The target is a peptidylprolyl isomerase from Cryobacterium.

Target sequence: MSTSEPSRLVISSTDMQIVLEDGTVAETIAYFDPMVPAVEKITELFGSPPRVDATDGPDATDYEWPGFRLDSDGPAIEPLRPEIFVTVSVAEINDIQLETTDEHQVGDDLRPLADAHPEDSSVYPLESGEELSVKILSVPVETGDADRAFRTGLSADPADGVIRQIHAPEKNFE

Starting binder sequence: MKTLEEVLKKIGKMPKSEVEYYLELLIEDYGIEGKTEEELEEIIKKLKKKKKTPRIRLKILVLKALI

Predicted structure:
């Protein structure tokens, strides 16, 4: 049993992992897992409960910490719909680093990754401006399935390229 | 309510598989088959209250194309 403390929450295309200082994976939370146990694990990790918004009913509840949100459209429907969607808007919460499997964080420059993977990058028009998006696979998929696989999304303002949000799981349809 | 082909024309840049995926999601989320334009607009209003993510924006885009 590890005596190490949690140090990172690693966001992949299929799950979130709570990783200890010694590199041990203490918990794995798959996006197809039930939301409530996941919220309990994240509450323990961050040391505080989320703000809860159940406006659209208990199955479509948003759970918000400052800079980190879990939300749902309802119970998982395999393989169509995960139960858990995550949005990350800060690099860390209470000394827990929030990062992708490739160690990208909010605040990093997205443009080198976008330039290296133009086929996985898009600029989306928004009401507030434009958004640079890169959607990466962090789990191998069979040949021919990559276009339909879930991904981890990284988004930035195109003008400065600074990652503002990480989303998972997402589909790549550009 | 519009057909898949009419929706694809209206959106233009979305691949067919993406439109189909979001239609399946909207069917599961809201039971959109056979709903009136007014009922679809009510769903759009609900979605607009949520925090904007790529998932939410694409659901709204597909719903608007069905009207």
């Amino acid at each position: 049993m590890s005596t190490s403390e949690p140090s990172r929450l690693v966001i992949s295309s299929t799950d979130m992992q709570i990783v200890l200082e010694d590199g041990t994976v203490a918990e794995t939370i798959a996006y197809f897992d039930p939301m409530v146990p996941a919220v309990e694990k994240i509450t323990e990790l961050f040391g505080s409960p989320p703000r809860v918004d159940a406006t659209d009913g208990p199955d479509a509840t948003d759970y918000e910490w400052p800079g980190f949100r879990l939300d749902s459209d309802g119970p998982a429907i395999e393989p169509l719909r995960p139960e858990i969607f995550v949005t990350v808007s800060v690099a860390e919460i209470n000394d827990i680093q929030l990062e992708t499997t490739d160690e990208h964080q909010v605040g990093d420059d997205l443009r080198p990754l976008a330039d290296a993977h133009p086929e996985d990058s898009s600029v989306y028009p928004l009401e507030s401006g434009e958004e640079l998006s890169v959607k990466i696979l962090s789990v191998p998929v069979e040949t021919g399935d990559a276009d339909r696989a879930f991904r981890t999304g990284l988004s930035a303002d195109p003008a400065d390229g600074v990652i503002r949000q990480i989303h998972a799981p997402e589909k790549n349809f550009e | 309510m519009k057909t898949l082909e009419e929706v694809l024309k209206k959106i233009g840049k979305m691949p067919k598989s993406e439109v189909e995926y979001y239609l399946e999601l909207l069917i599961e989320d809201y039971g959109i088959e056979g709903k009136t334009e007014e009922e679809l607009e009510e769903i759009i209003k609900k979605l607009k209250k949520k925090k904007k993510t790529p998932r939410i924006r694409l659901k709204i885009l597909v719903l608007k194309a069905l009207i």

Every structure and every verdict on binding here comes from computation, and none has been measured.

When K59Q is introduced into the starting design, predicted binding to the target declines. K59, on the binder's fourth helix, forms a salt bridge with the target's D73. Glutamine can donate hydrogen bonds but has no charge, and the variant cannot be placed on the target with confidence. The charge pair probably helps to seat the starting design, which is kept.

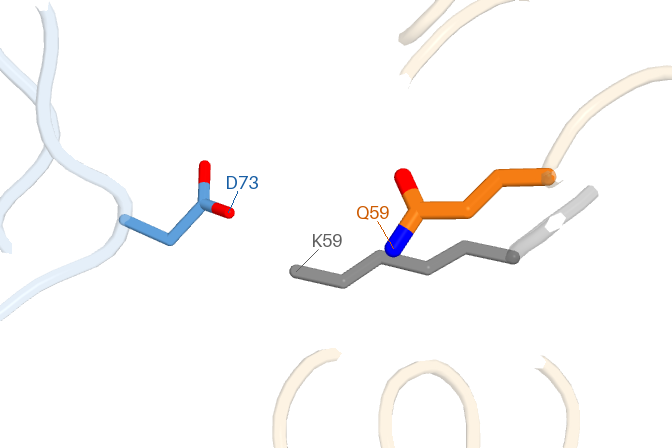
K59Q beside target D73, with the old side chain in gray, the new one in orange and target residues in blue. Each close-up shows one of several predicted models, with close polar atoms joined by dashes; some don't hold up in repeat predictions, and the text doesn't count them.

Against the starting design, the D29N/P54E variant loses on predicted affinity. On the second helix, D29 forms a salt bridge with the target's R81 but lies near the like-charged D73, and asparagine hydrogen-bonds to both. On the fourth helix, P54 rests against target H167 and E170, whereas glutamate meets Y124 and H167 and comes close to the negative E131. Either the lost salt bridge or the new repulsion could be responsible, and neither change is retained.

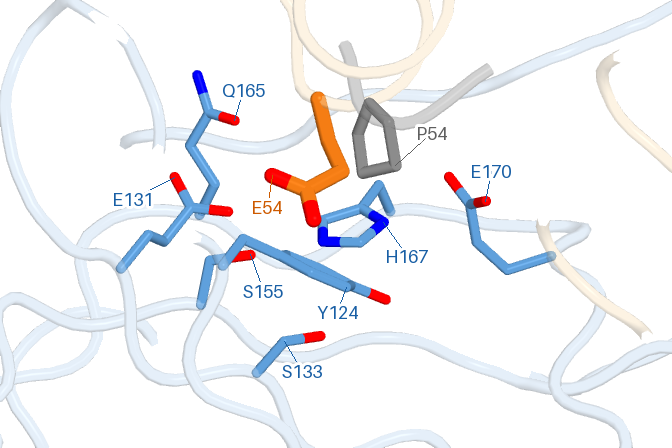
P54E among target residues including Y124, E131, H167 and E170.

With E18S/R55K/K59R in place, the binder's hold on the target is expected to loosen. E18, on the second helix, lies against the target's F173, while serine instead hydrogen-bonds to the backbone of N172. On the fourth helix, K55 reproduces arginine's contacts with target D71, D73 and F85, and R59 keeps the bridge to D73. With so much preserved, the contacts do not clearly explain the decline. The starting design stays.

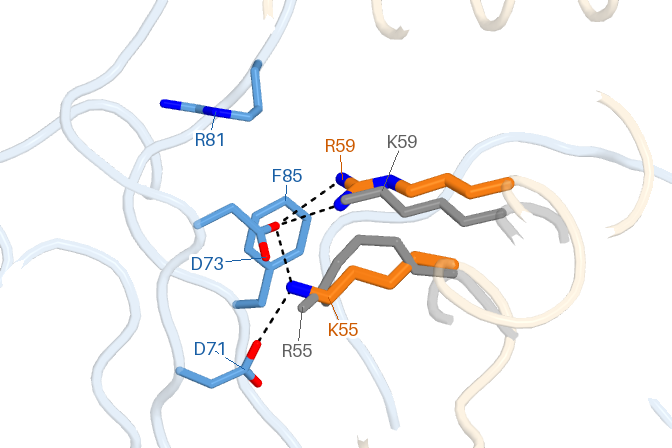
R55K and K59R with target D71, D73, R81 and F85.

When E18S/Y21R is introduced, modelled binding weakens. Y21, on the second helix, hydrogen-bonds to the backbone of the target's L80 and lies against L80, K171 and F173. Arginine would replace that ring with a positive group near K171, while serine shortens the side chain through which binder position 18 reaches F173. Both plausibly erode the same patch, but the variant has no dependable pose in which to check this, and it is dropped.

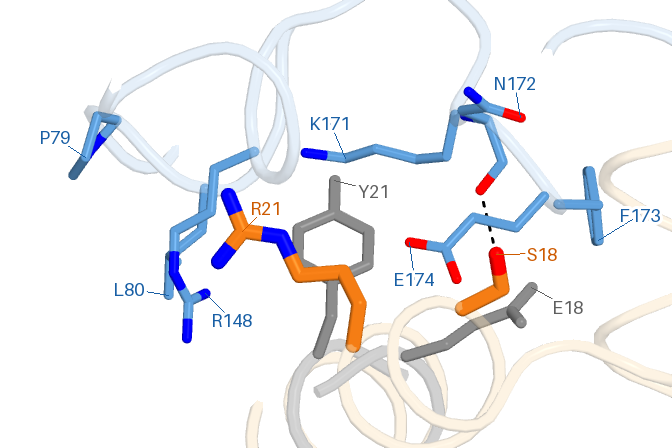
Y21R and E18S near target residues including L80, K171 and F173.

Compared with the starting design, still the best design so far, K59T loses on computed affinity. Threonine is short and neutral, so it cannot keep the salt bridge to the target's D73, and the binder's placement again becomes uncertain. Together with K59Q, this suggests that the starting arrangement draws real support from that lysine.

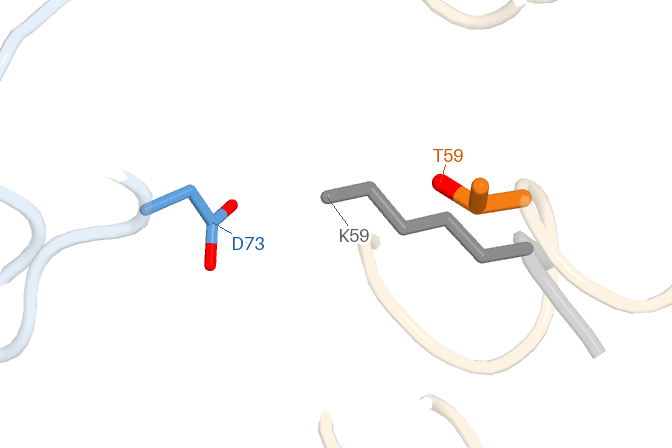
K59T beside target D73.

Once M14F/L25K/T53P is present, the predicted hold loosens sharply. M14, in the loop after the first helix, has no consistent contact with the target. L25, on the second helix, sits against target L80 and R81, and T53, in the loop before the fourth helix, touches H167. Lysine would bring a positive charge toward R81, and proline would constrain the loop. No trustworthy pose emerges to distinguish these effects, and all three changes are discarded.

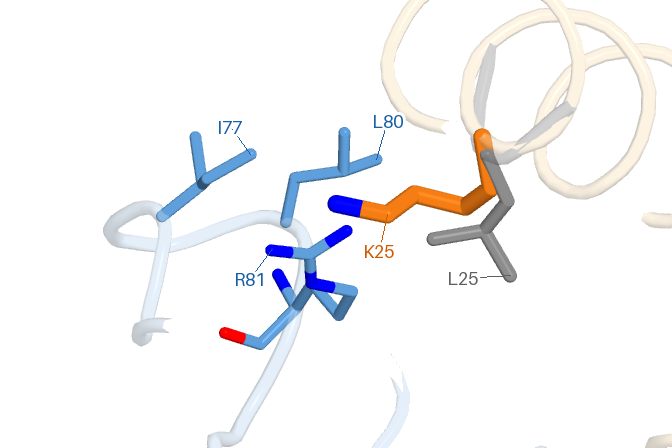
L25K with target I77, L80 and R81, the variant overlaid on the earlier design's pose.

When L8I/L25K/D29N is introduced, predicted binding falls steeply. L8, on the first helix, makes no lasting target contact. The other two changes remove the leucine beside the target's L80 and the acid paired with R81, leaving a more positive surface facing that arginine. The complex is not reliably modelled. L25K is common to this step and the previous one, which makes it a suspect, though it is not tested alone. The starting design remains.

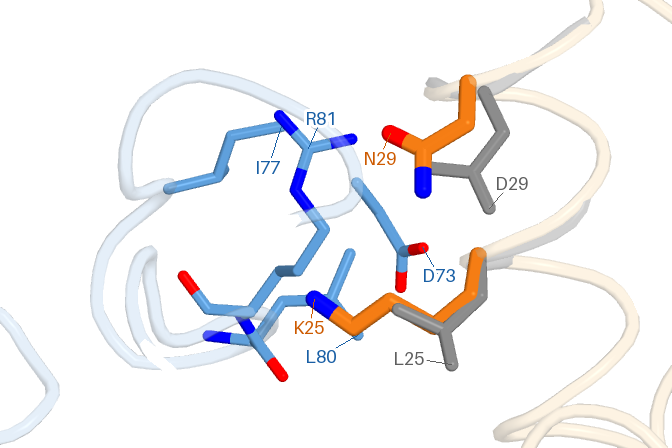
L25K and D29N with target D73, I77, L80 and R81, the variant overlaid on the earlier design's pose.

Against the starting design, the S17A/K52D variant wins on predicted affinity. Position 17, on the second helix, only grazes the target's F173 as either serine or alanine. Position 52, in the loop before the fourth helix, has no regular partner before or after. The contacts therefore leave the gain unexplained, although alanine generally favors a helix more than serine does. Both changes are carried forward.

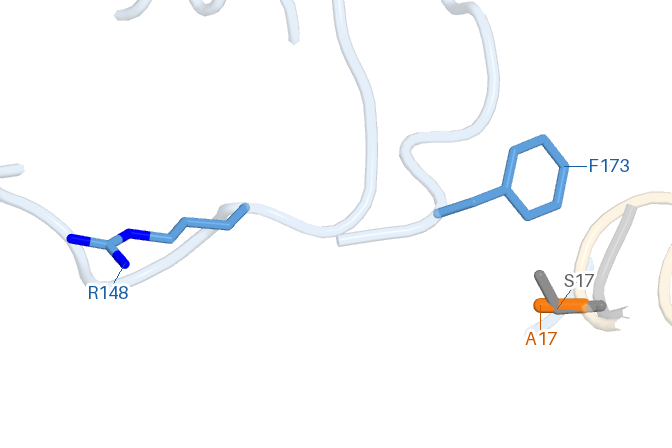
S17A near target R148 and F173.

With T53Y added, the binder's hold is expected to loosen greatly. The loop threonine touches the target's H167, whereas the much larger tyrosine lies across D62, R69 and D71 and hydrogen-bonds to D62. The binder shifts, making new contacts with target S122 and Y124 while its K51 leaves R69. The ring may be too bulky for the previous seating, and the new contacts evidently do not compensate. Threonine is kept.

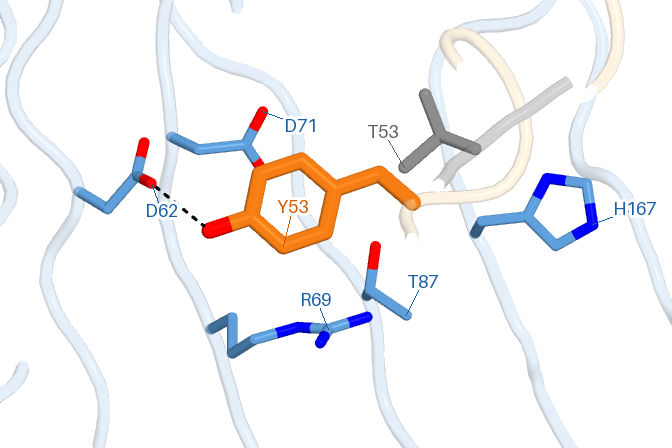
T53Y among target D62, R69, D71, T87 and H167.

When Y30F is introduced into the best design so far, modelled binding improves. The change removes a hydroxyl from the second helix, at a position where neither ring steadily contacts the target. Elsewhere, binder K50 gains a salt bridge with target D62, and binder K51 loses both its bridge to E64 and an unfavorable approach to the target's R51. The benefit is presumably indirect, perhaps through the binder's own packing. F30 is retained.

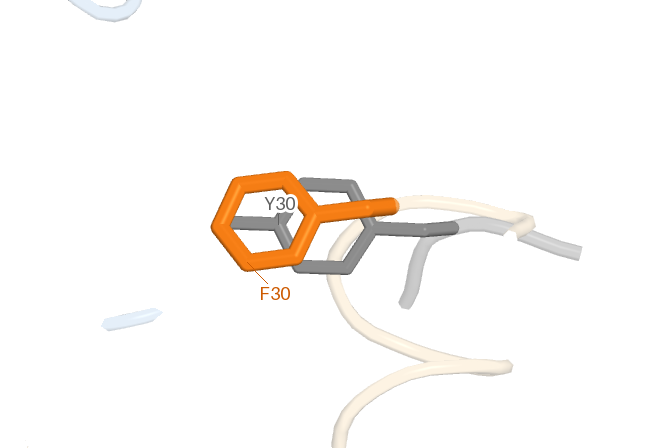
Y30F, with no target residue near enough to be drawn.

Against this new best, E28V/K50R wins on computed affinity. On the second helix, E28 lies against the target's I77, while valine lightly brushes I77, L80 and R81. On the third, K50 bridges to target D62 and D71, while arginine bridges to D71 and D73, touches A60 and hydrogen-bonds to the backbone of S72. Binder K51 also regains its bridge to E64. Valine may suit its largely nonpolar neighbors, and arginine's broad charged group the acidic patch, but their contributions cannot be separated. Both go forward.

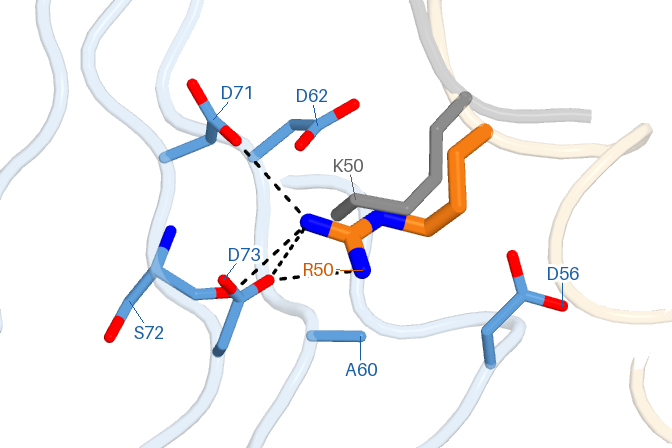
K50R among target residues including A60, D62, D71, S72 and D73.

Provided A17I/K51G/K59H is present, the predicted hold tightens. Where A17 only skims the target's F173, isoleucine nestles against K171, F173 and E174. Glycine at loop position 51 gives up the bridge to target E64 and most of the contact with R69, and H59 only just reaches D73. The binder moves, bringing its M14 and E18 to target Y124 and its P15 to F173, as its Y21 and Y22 leave F173. Added packing and a more flexible loop may outweigh the lost salt bridges. The bridge from K59, apparently useful at the start, is dispensable in this setting, and all three changes are kept.

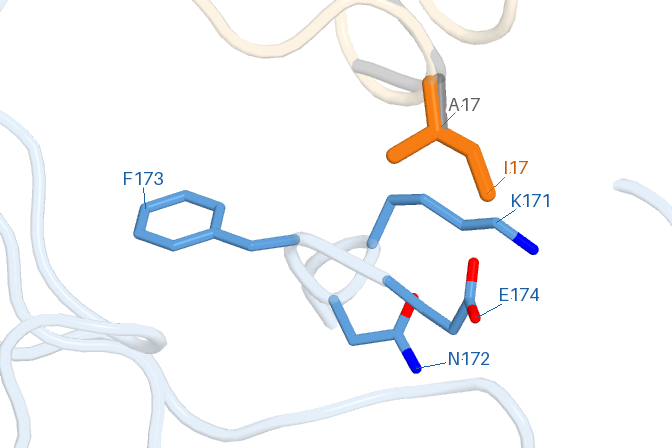
A17I with target K171, N172, F173 and E174, the old binder overlaid on the new pose.

When T53P/P54E is introduced, computed binding declines markedly. In the current pose, T53 rests on the target's R69 and T87, and proline keeps neither contact. P54 sits against target Q165 and H167, while glutamate keeps Q165 and forms a salt bridge with R69. Farther away, binder I17 loses K171 and Y22 loses E170. Moving the proline back by one residue may distort the entry to the fourth helix, at a cost the new bridge does not repay. The pair is dropped.

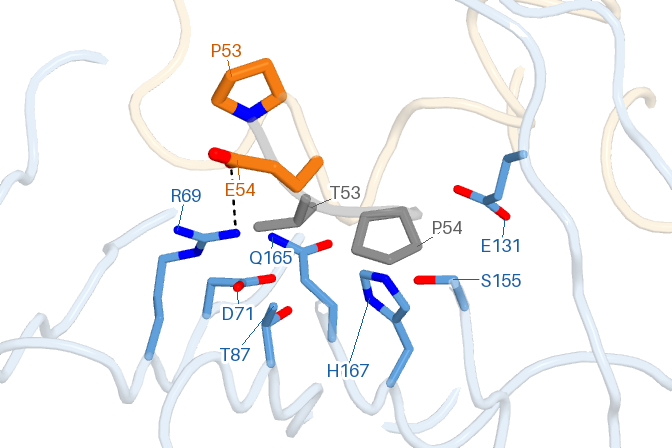
P54E and T53P among target residues including R69, T87, Q165 and H167.

Against the best design so far, K13E/K64E loses on predicted affinity. Position 13, in the first loop, keeps its backbone hydrogen bond to the target's S122, and the glutamate adds contact with P125. On the fourth helix, K64 forms a salt bridge with target E127, which the change turns into a meeting of like charges. That reversal is the likelier cause, though it is not isolated. Both lysines stay.

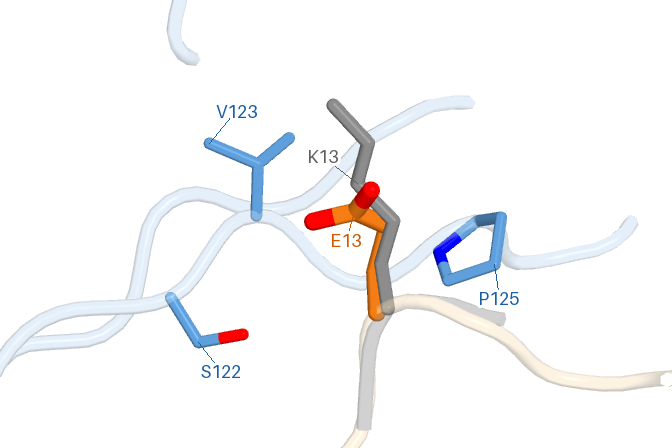
K13E with target S122, V123 and P125.

With E24V/R57Y in place, the hold is expected to loosen considerably. E24, on the second helix, lies against the target's L80, which the shorter valine scarcely reaches. R57, on the fourth, rests on target L126, bridges to E131 and hydrogen-bonds to Q165. Tyrosine lies along Y124, P125 and L126 but loses those polar links. The binder shifts, and its M14, P15 and I17 lose contact with Y124, F173 and K171, respectively. The site seems to reward arginine's charge as well as its length, and neither change is adopted.

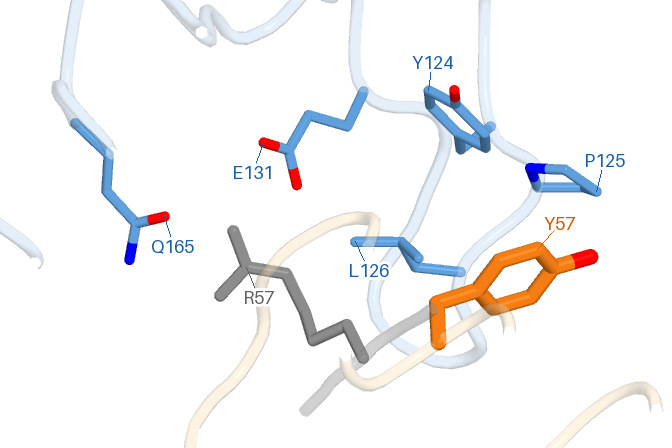
R57Y with target Y124, P125, L126, E131 and Q165.

When V28I/K64V is introduced, predicted binding drops substantially. V28 now sits against the target's L80, and isoleucine adds only a methylene group. Valine at binder position 64 removes the salt bridge to target E127, as glutamate did earlier. Losing that bridge may contribute in both cases, but with no credible pose for this variant, crowding at position 28 cannot be excluded. The best design so far is unchanged.

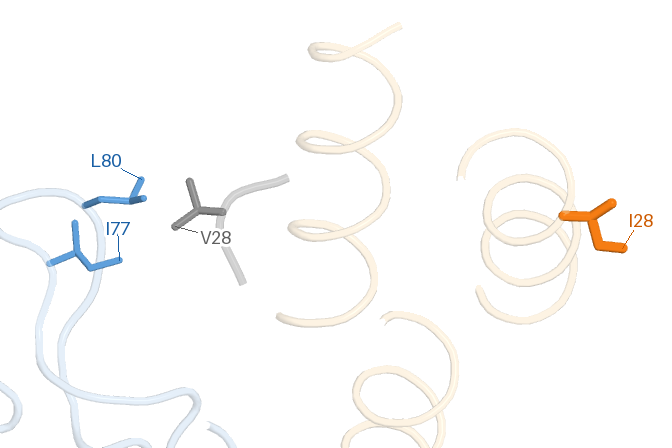
V28I with target I77 and L80, the variant overlaid on the earlier design's pose.

Against the best design so far, D29W loses heavily on modelled affinity. D29 touches the target's D73 and R81 and forms a salt bridge with the latter. Tryptophan removes the repulsion from D73 but makes only glancing contact with R81, and binder P15 and I17 lose contacts in the target's K171 to E174 stretch. A small acid appears to serve better here than a large ring, in keeping with the declines of both variants containing D29N. Aspartate stays.

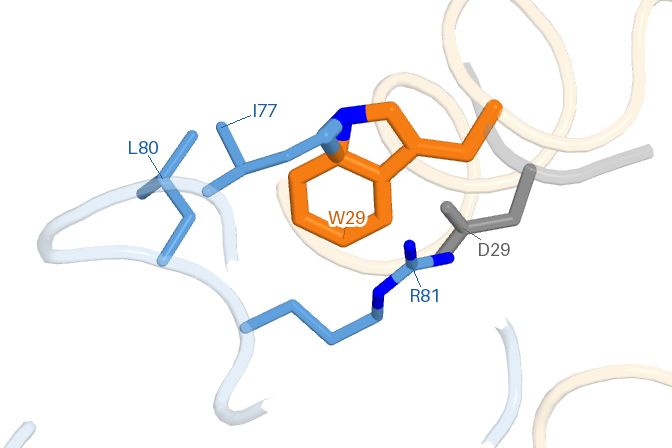
D29W with target I77, L80 and R81, the old binder overlaid on the new pose.

Once P54K/L61E is present, the predicted hold loosens severely. Both changes put charge on the fourth helix in place of nonpolar contacts, those of P54 with the target's Q165 and H167 and those of L61 with P125 and L126. The variant's position on the target is unresolved, so lost packing is only a plausible explanation. It is not carried forward.

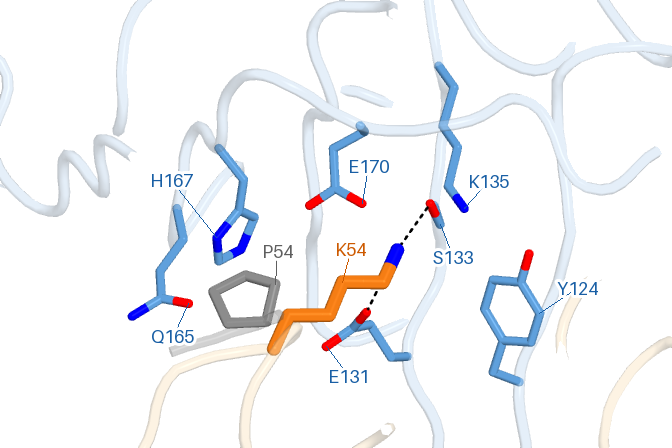
P54K among target residues including Y124, E131, Q165 and H167.

The best design overall carries S17I/E28V/Y30F/K50R/K51G/K52D/K59H. It is predicted to bind far better than the starting design, with a confidently modelled interface.

Final binder sequence: MKTLEEVLKKIGKMPKIEVEYYLELLIVDFGIEGKTEEELEEIIKKLKKRGDTPRIRLHILVLKALI

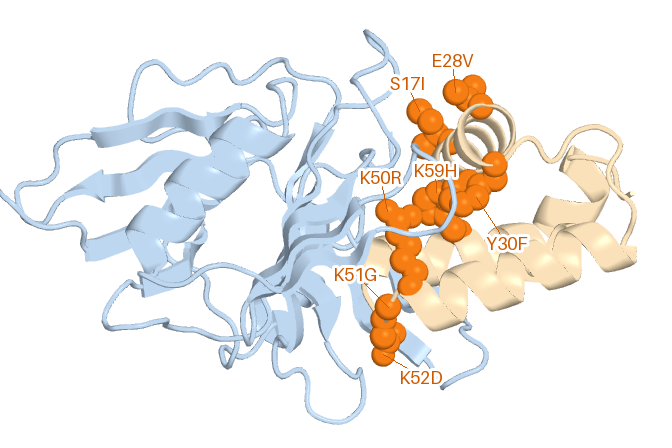
The whole final complex, with the target in pale blue, the binder in pale orange and the side chains that differ from the start as orange spheres.

For this target, the predictions favor a binder that combines nonpolar packing with well-placed charges. On the binder's second helix, they favor a branched hydrophobic residue at 17 against target K171, F173 and E174, and Y21, L25 and V28 around target L80. Binder E18 reaches Y124 and K135, while D29 supplies an acid for R81. The target's acidic D62, D71 and D73 are met by arginines at binder positions 50 and 55, E131 by R57, and E127 by K48 and K64. Binder T53 and P54 provide compact side chains against target R69, T87, Q165 and H167, and L61 covers P125 and L126. Away from the contacts, phenylalanine is preferred to tyrosine at binder position 30.

The predictions disfavor large rings at binder positions 29 and 53 and, in the starting arrangement, glutamine or threonine at 59. With less certainty, because these changes come only in combinations, they also argue against charged replacements for Y21, L25, P54 or L61, serine at 18, proline at 53, and loss of the positive charge at 57 or 64.